User: A lysine, with its long greasy stem and charged tip, sits on a helix of my target, a bacterial restriction system protein Mrr-like N-terminal domain-containing protein. How do changes to an antibody Fv fare against this surface?

Target: MLGLFVISRWRLKRAVRQVIAIFRQNSALDKKTAKTIDELGLKPRGFTEGMFRGRDFKPHALNALVKAGIIKGTGDGRLYLAEDALMASGIEGRIYPH

Starting Fv: VH: QVQLVQSGAEVKKPGSSVKVSCKASGGTLSNLIFSWVRQAPGQGLEWMGWIISRNGETNYAQKFQGRVIITADESSNTAYMELNSLKSEDTAVYYCAKEPKGERVGGFSVPLGYFGIWGQGTMVTVSS VL: DIVLTQTPLSLPVSLGDQASISCRSSQSLLFLDGSDDLHWYLQKPGQSPKLLIYKVSNRFSGVPDRFSGSGSGTDFTLKISRVEAEDLGVYFCSQDFFGISITFGAGTKLELK

This is the structural model for those sequences.
């Protein structure tokens, strides 16, 4: 099972990069430009796209980024990427395999 | 002080299903995230899944995916765990557990992954 | 899933002894915020598990200061400075992998010699 877990860890790290990119692509970077999960396309509905696809880790990556304080809420259900918190965290240096 | 009270012990036959309840009461009951953890006799702890009570979002351990259904009724502060297609190796004490605090960021609850409050456990015995 | 290996599986002690329990993870537990999501529970005979330590070294409410946790990455330790009778039972380490998977060590039974 070690090999399966390694694959999931890589997919989670990729999902973290993907979520960061989604926030940047949508310019969801402060309270004024914050977006809902629906507007960002981050709802956990990969199950409806087909039962034969692999798991979508973007919702888990979103949870991790929120828990880390890198993605912040506006109080009304919208979210934004706090670029200063991302820089201070050093996360981008840690989510790339080297 | 929040307390978790579970339904009583059950004896089941192989191939049947069981549904265990867990009611939270007392203290501050907002942002409830319930986990289910089981323990076979003389063995360790095995996490089964969690549910965010407010929106019904679930996440299941891979081992139980397809056999476990975790639900919640926010109005009664009660969570349920249903385990289907029971086998003798499913004989265990089933615990519900609650995180010390649910985190909310913009109305988004985030599981913390550790459990400060545990139910008393429900023994489920599967035998022919 | 991340495997947590506890040593020893059984730890006989006399009251007043210092006790040390090891938990080794198959992969680094470092969370995105630079912390490790490694936790410790005690299950006394006939009781539900109880949280002792969260995020390596933080004592949960009501836990005596004779309990301390340390470690980082893959190697973690729970120490009891002076074992009391109420400390007897089984100790489990636990990890949370980004909300996807929670796993427990097999347990370490702290028991009288």

Model: All structures and binding effects here are computed, not measured. Numbering is sequential along each chain. Antibody residues carry VH or VL, and the rest are the target's. Each candidate is compared with the baseline, the best design so far.

User: What does arginine in place of VL Gly99, in CDR-L3, do?

Model: Predicted binding is weaker. Neither this candidate nor the starting design settles into a reliable pose, so contacts cannot say why.

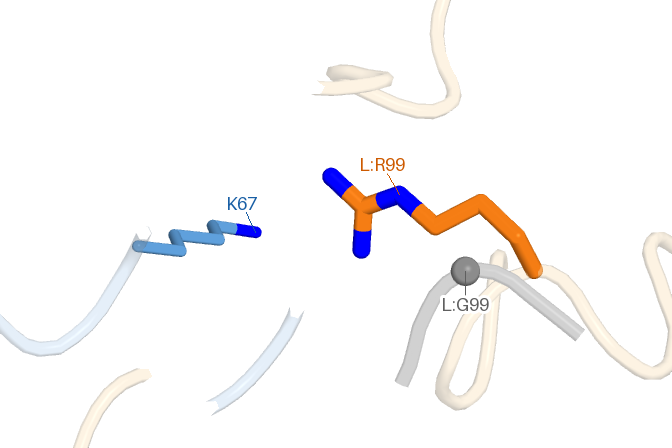
Arginine in place of VL Gly99 near Lys67, with the old side chain gray, the new orange and the target blue. Only one of the repeated predictions is pictured each time, with dashes for its possible hydrogen bonds; some don't hold up in repeat predictions, and the text doesn't count them.

User: And leucine in place of VH Phe108, in CDR-H3?

Model: The modelled interface improves, and this becomes the baseline. A credible pose emerges, with leucine against Ile37 and Leu62. A smaller, branched side chain may fit these aliphatic helix residues better than a rigid ring.

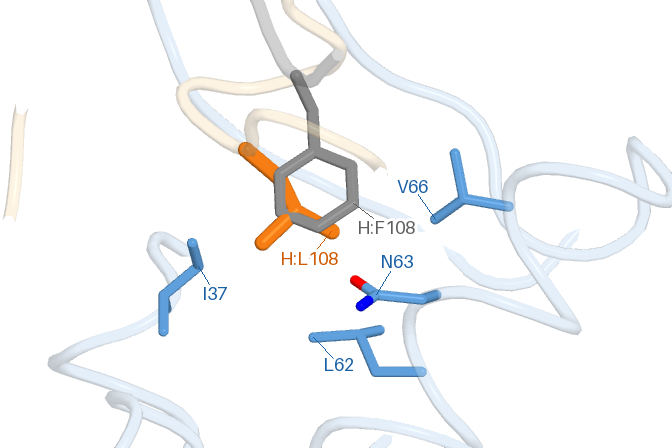
Leucine in place of VH Phe108, with Ile37, Leu62, Asn63 and Val66.

User: Glutamine in place of VL Leu30, in CDR-L1?

Model: Predicted binding is about the same, so the baseline stays. Leucine has no consistent partner, while glutamine makes a backbone hydrogen bond to Arg9. VH Val105 reaches Lys72, and VL Phe31 trades Ala64, Lys67 and Ala68 for Leu12 and Lys13, without net benefit.

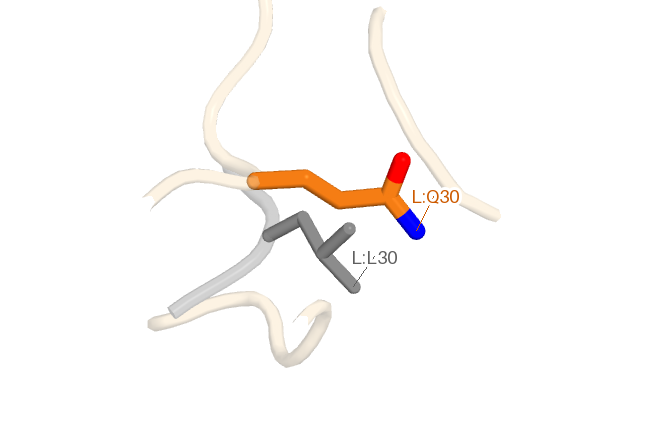
Glutamine in place of VL Leu30, with no target residue close enough to draw.

User: Proline in place of VH Gly106, in CDR-H3?

Model: It is predicted to bind worse. Glycine skims Ile37 and the strand residues Gly73, Thr74, Gly77, Arg78 and Leu79. Proline grazes only Gly75 and Gly77, and VH Val105 leaves Val66. The ring may restrict the loop's shape.

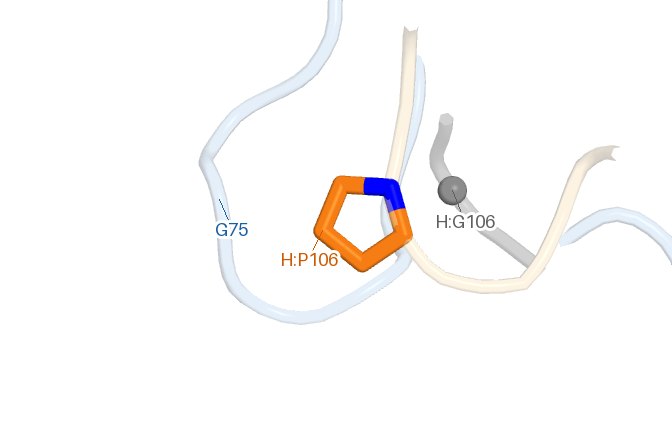
Proline in place of VH Gly106 near Gly75, with the old binder laid onto the new pose.

User: What about glutamine in place of VH Gly106?

Model: Predicted binding is far weaker, and no dependable pose remains. Both replacements suggest that lying along these strands takes glycine's small size or flexibility.

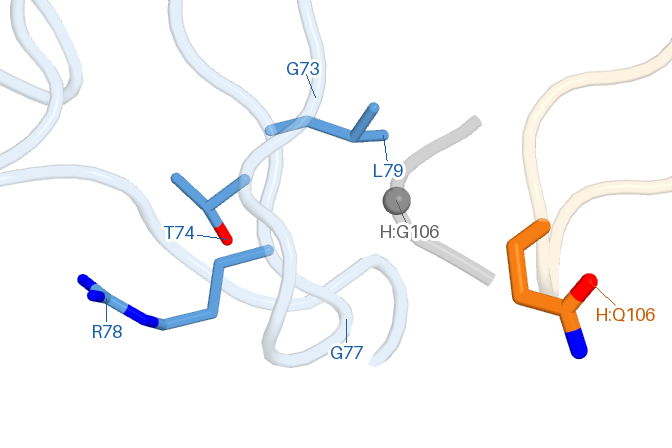
Glutamine in place of VH Gly106, overlaid on the earlier pose beside Gly73, Thr74, Gly77, Arg78 and Leu79.

User: Tyrosine in place of VL Asp96, in CDR-L3?

Model: The modelled interface deteriorates. Aspartate forms a salt bridge with Lys67, whereas tyrosine finds no lasting contact. The pose shifts, separating VH Gln62 from Phe5 and breaking VL Leu32's backbone hydrogen bond to Arg94. Losing the charge pair is the likely cause.

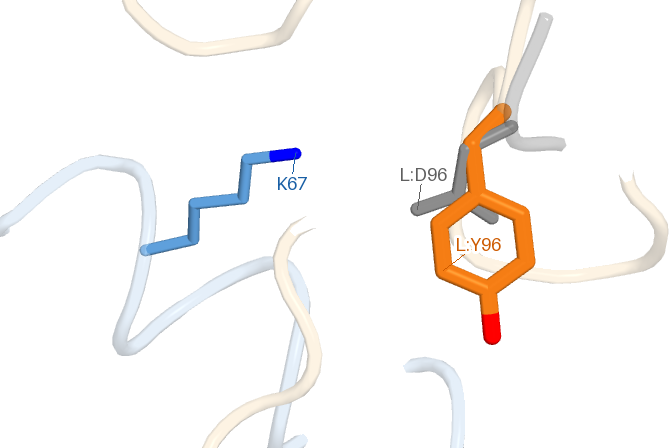
Tyrosine in place of VL Asp96, with Lys67.

User: Arginine in place of VH Pro111, in CDR-H3?

Model: Predicted binding is stronger, and the change is kept. Proline only brushes Asn63 and Lys67, while arginine lies against Asn63 and makes a backbone hydrogen bond to it. VH Leu108 exchanges Ile37 for Asn63 and Val66, and VL Ser28 gains a backbone hydrogen bond to Arg9, though VH Gln62 leaves Phe5 and VH Val110 loosens from Asn63. The loop seems to sit better on the helix.

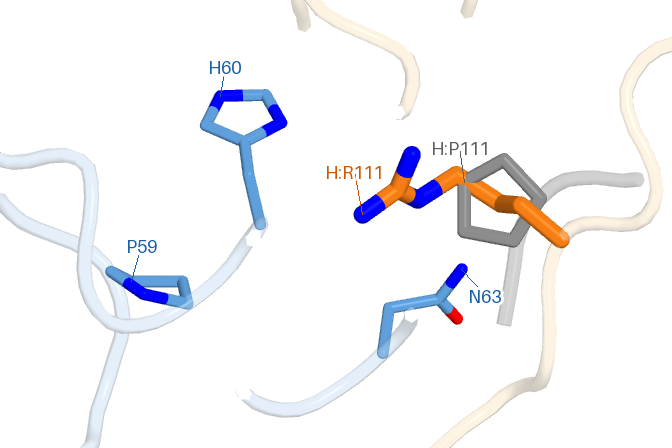
Arginine in place of VH Pro111, with Pro59, His60 and Asn63.

User: Tryptophan in place of VL Leu32, in CDR-L1?

Model: This candidate is predicted to bind much worse. Leucine nestles among Ala64, Leu65 and Ile91, but tryptophan meets Val16 and Ile95 instead, probably too bulky for the original spot. The pose moves, parting VH Glu57 from Pro44 and breaking backbone hydrogen bonds to Arg9 and Arg94.

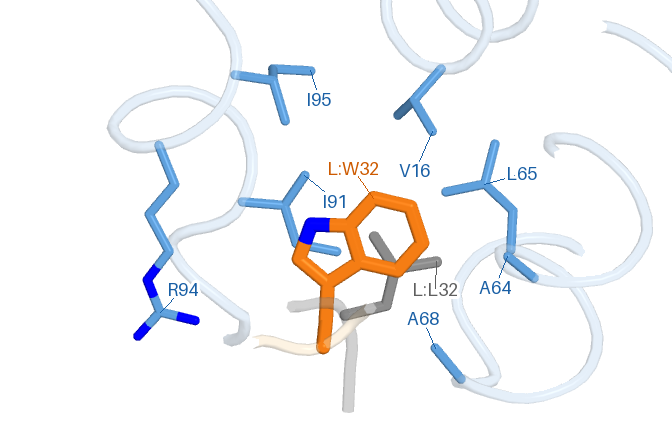
Tryptophan in place of VL Leu32, with Val16, Ala64, Leu65, Ala68, Ile91, Arg94 and Ile95.

User: Leucine in place of its neighbour, VL Phe31?

Model: Predicted binding weakens. In this baseline, phenylalanine covers Leu12, Lys13, Val16 and Ile95 and has a backbone hydrogen bond to Arg94. Leucine merely grazes Lys67 and Arg94, and VL Asp37 loses its salt bridge with Lys67. CDR-H3's gains at Ile37 and Asn63 apparently cannot make up for this.

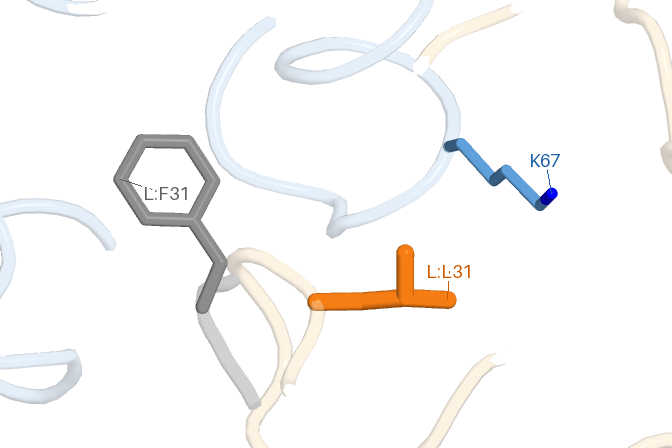
Leucine in place of VL Phe31 near Lys67, with the old binder laid onto the new pose.

User: Leucine in place of VH Val110, in CDR-H3?

Model: The modelled interface improves, giving a new baseline. Valine just reaches Asn63, Val66 and Lys67, while leucine rests firmly on Val66 and Lys67, plausibly using its extra length to cover the lysine's stem. VH Leu108 regains Ile37 and VH Leu112 meets Lys67, although VL Phe31's bond to Arg94 goes.

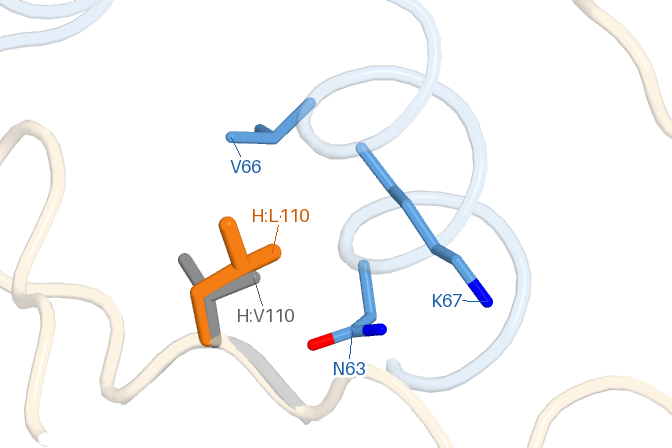
Leucine in place of VH Val110, with Asn63, Val66 and Lys67.

User: Asparagine in place of VL Ile100, in CDR-L3?

Model: Predicted binding is much weaker. Isoleucine leans on the rings of Phe57 and His60. With a short polar amide there, the pose becomes unreliable.

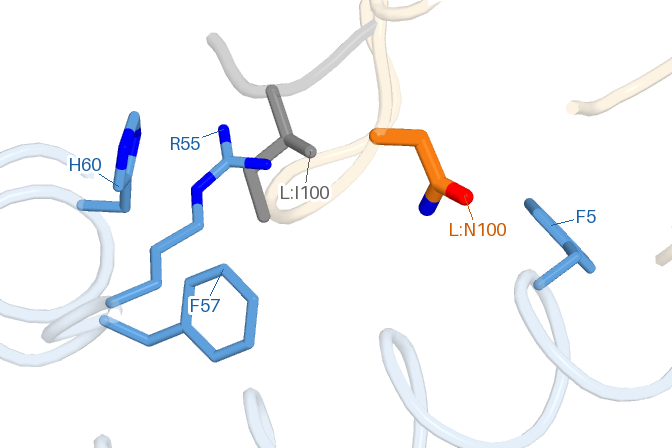
Asparagine in place of VL Ile100, overlaid on the earlier pose beside Phe5, Arg55, Phe57 and His60.

User: Glutamate in place of VL Ile100?

Model: It too is predicted to bind far worse, with no trustworthy pose. Burying a charge against those rings is probably costly.

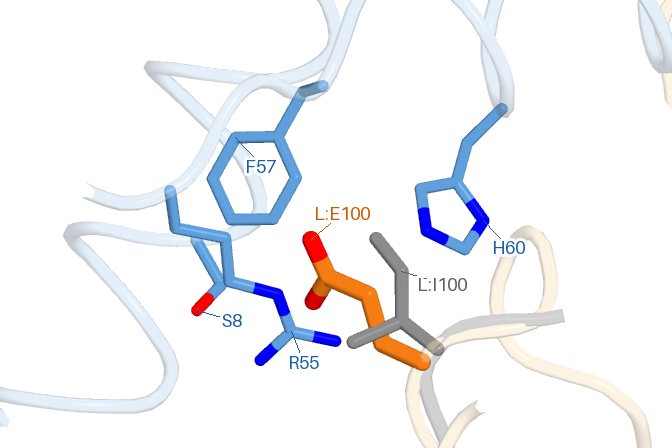
Glutamate in place of VL Ile100, overlaid on the earlier pose beside Ser8, Arg55, Phe57 and His60.

User: Methionine in place of VL Ile100?

Model: Predicted binding is essentially unchanged, and isoleucine stays. Methionine keeps both ring contacts, though VH Leu108 leaves Ile37 and VL Phe97 leaves Leu12. Nonpolar character seems to matter more here than exact shape.

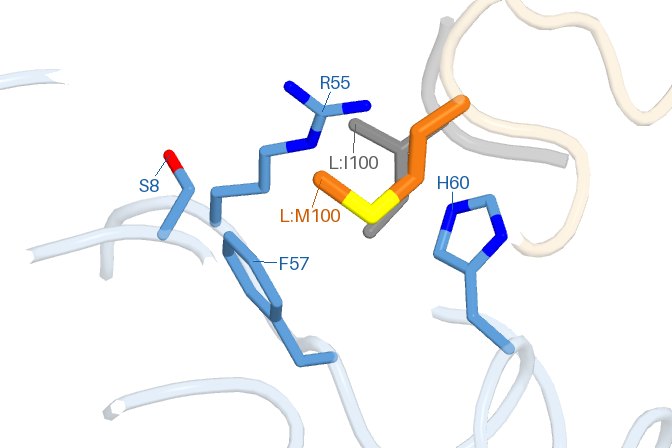
Methionine in place of VL Ile100, with Ser8, Arg55, Phe57 and His60.

User: Tyrosine in place of VH Gly107, in CDR-H3?

Model: The modelled interface deteriorates sharply. Glycine lightly touches Ile37 and Gly77. Tyrosine presses on Gly77, but VH Leu108 loses Ile37 and VH Leu112 comes off Lys67, suggesting that the ring pushes the loop out of position.

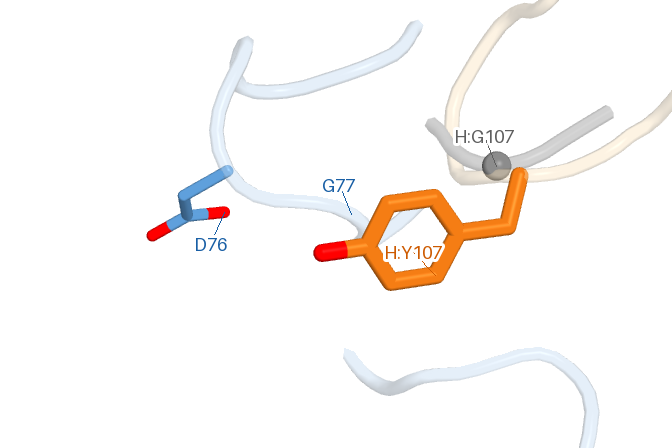
Tyrosine in place of VH Gly107, with Asp76 and Gly77.

User: Methionine in place of VL Gln27, in CDR-L1?

Model: The modelled interface holds level, so glutamine remains. Both side chains lie against Phe5. Methionine replaces the hydrogen bond to Arg9 with packing against it, apparently an even trade.

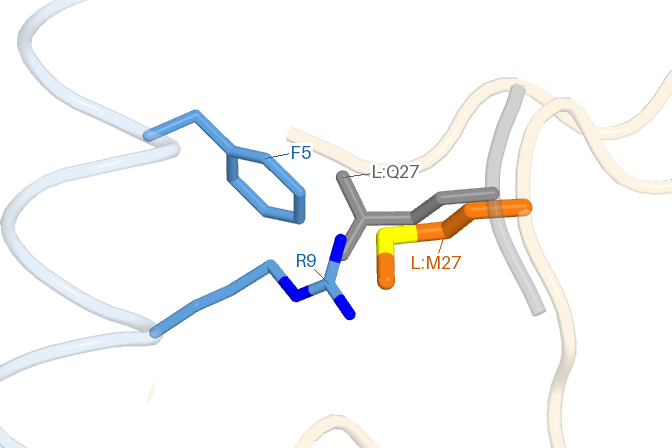
Methionine in place of VL Gln27, with Phe5 and Arg9.

User: Serine in place of VH Arg111?

Model: Predicted binding is far weaker. Arginine's packing and bond with Asn63 give way to a backbone hydrogen bond to Lys67, while VH Leu110 and VH Leu112 both lose their hold on that lysine. Since serine and proline both trail arginine, its long side chain probably helps position the loop.

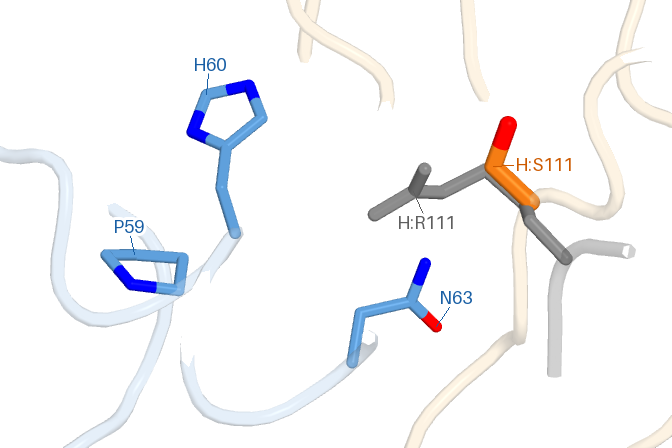
Serine in place of VH Arg111, with Pro59, His60 and Asn63.

User: Which design comes out best?

Model: The one with leucine in place of VH Phe108, leucine in place of VH Val110 and arginine in place of VH Pro111. It is predicted to bind far better than the start, with a confidently modelled interface.

Final Fv: VH: QVQLVQSGAEVKKPGSSVKVSCKASGGTLSNLIFSWVRQAPGQGLEWMGWIISRNGETNYAQKFQGRVIITADESSNTAYMELNSLKSEDTAVYYCAKEPKGERVGGLSLRLGYFGIWGQGTMVTVSS VL: DIVLTQTPLSLPVSLGDQASISCRSSQSLLFLDGSDDLHWYLQKPGQSPKLLIYKVSNRFSGVPDRFSGSGSGTDFTLKISRVEAEDLGVYFCSQDFFGISITFGAGTKLELK

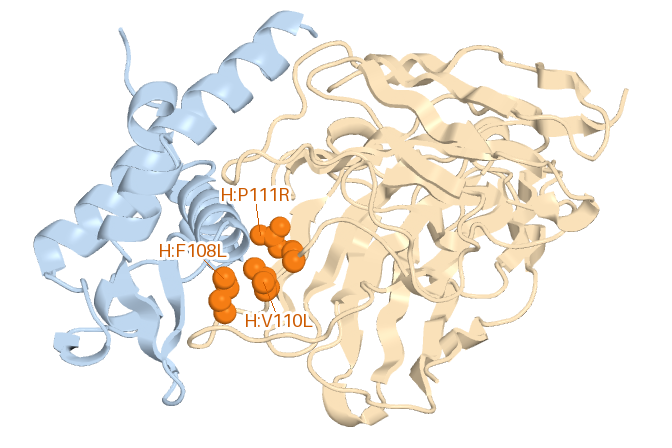
The final complex, with the target pale blue, the binder pale orange and the changed side chains as orange spheres.

User: What does this target want from a binder?

Model: The predictions favor covering the helix from Pro59 to Ala68 with both chains. CDR-H3 supplies leucines at VH 108, against Ile37, Leu62, Asn63 and Val66, and at VH 110 and 112, against Lys67, with arginine at VH 111 on Asn63.

VL Asp37 pairs with Lys67's charge, and aspartate is preferred to tyrosine at VL 96. The models also favor phenylalanine at VL 31, now on Ala64, Lys67 and Ala68, leucine at VL 32, and isoleucine or methionine at VL 100 against Phe57 and His60. VL Phe97 and VL Phe98 cover Leu12, though neither is varied here, while VL 27 and 30 tolerate the changes tried.

The predictions argue against replacing VH Gly106 or VH Gly107, putting serine at VH 111, enlarging VL Leu32, or placing a polar or charged side chain at VL 100.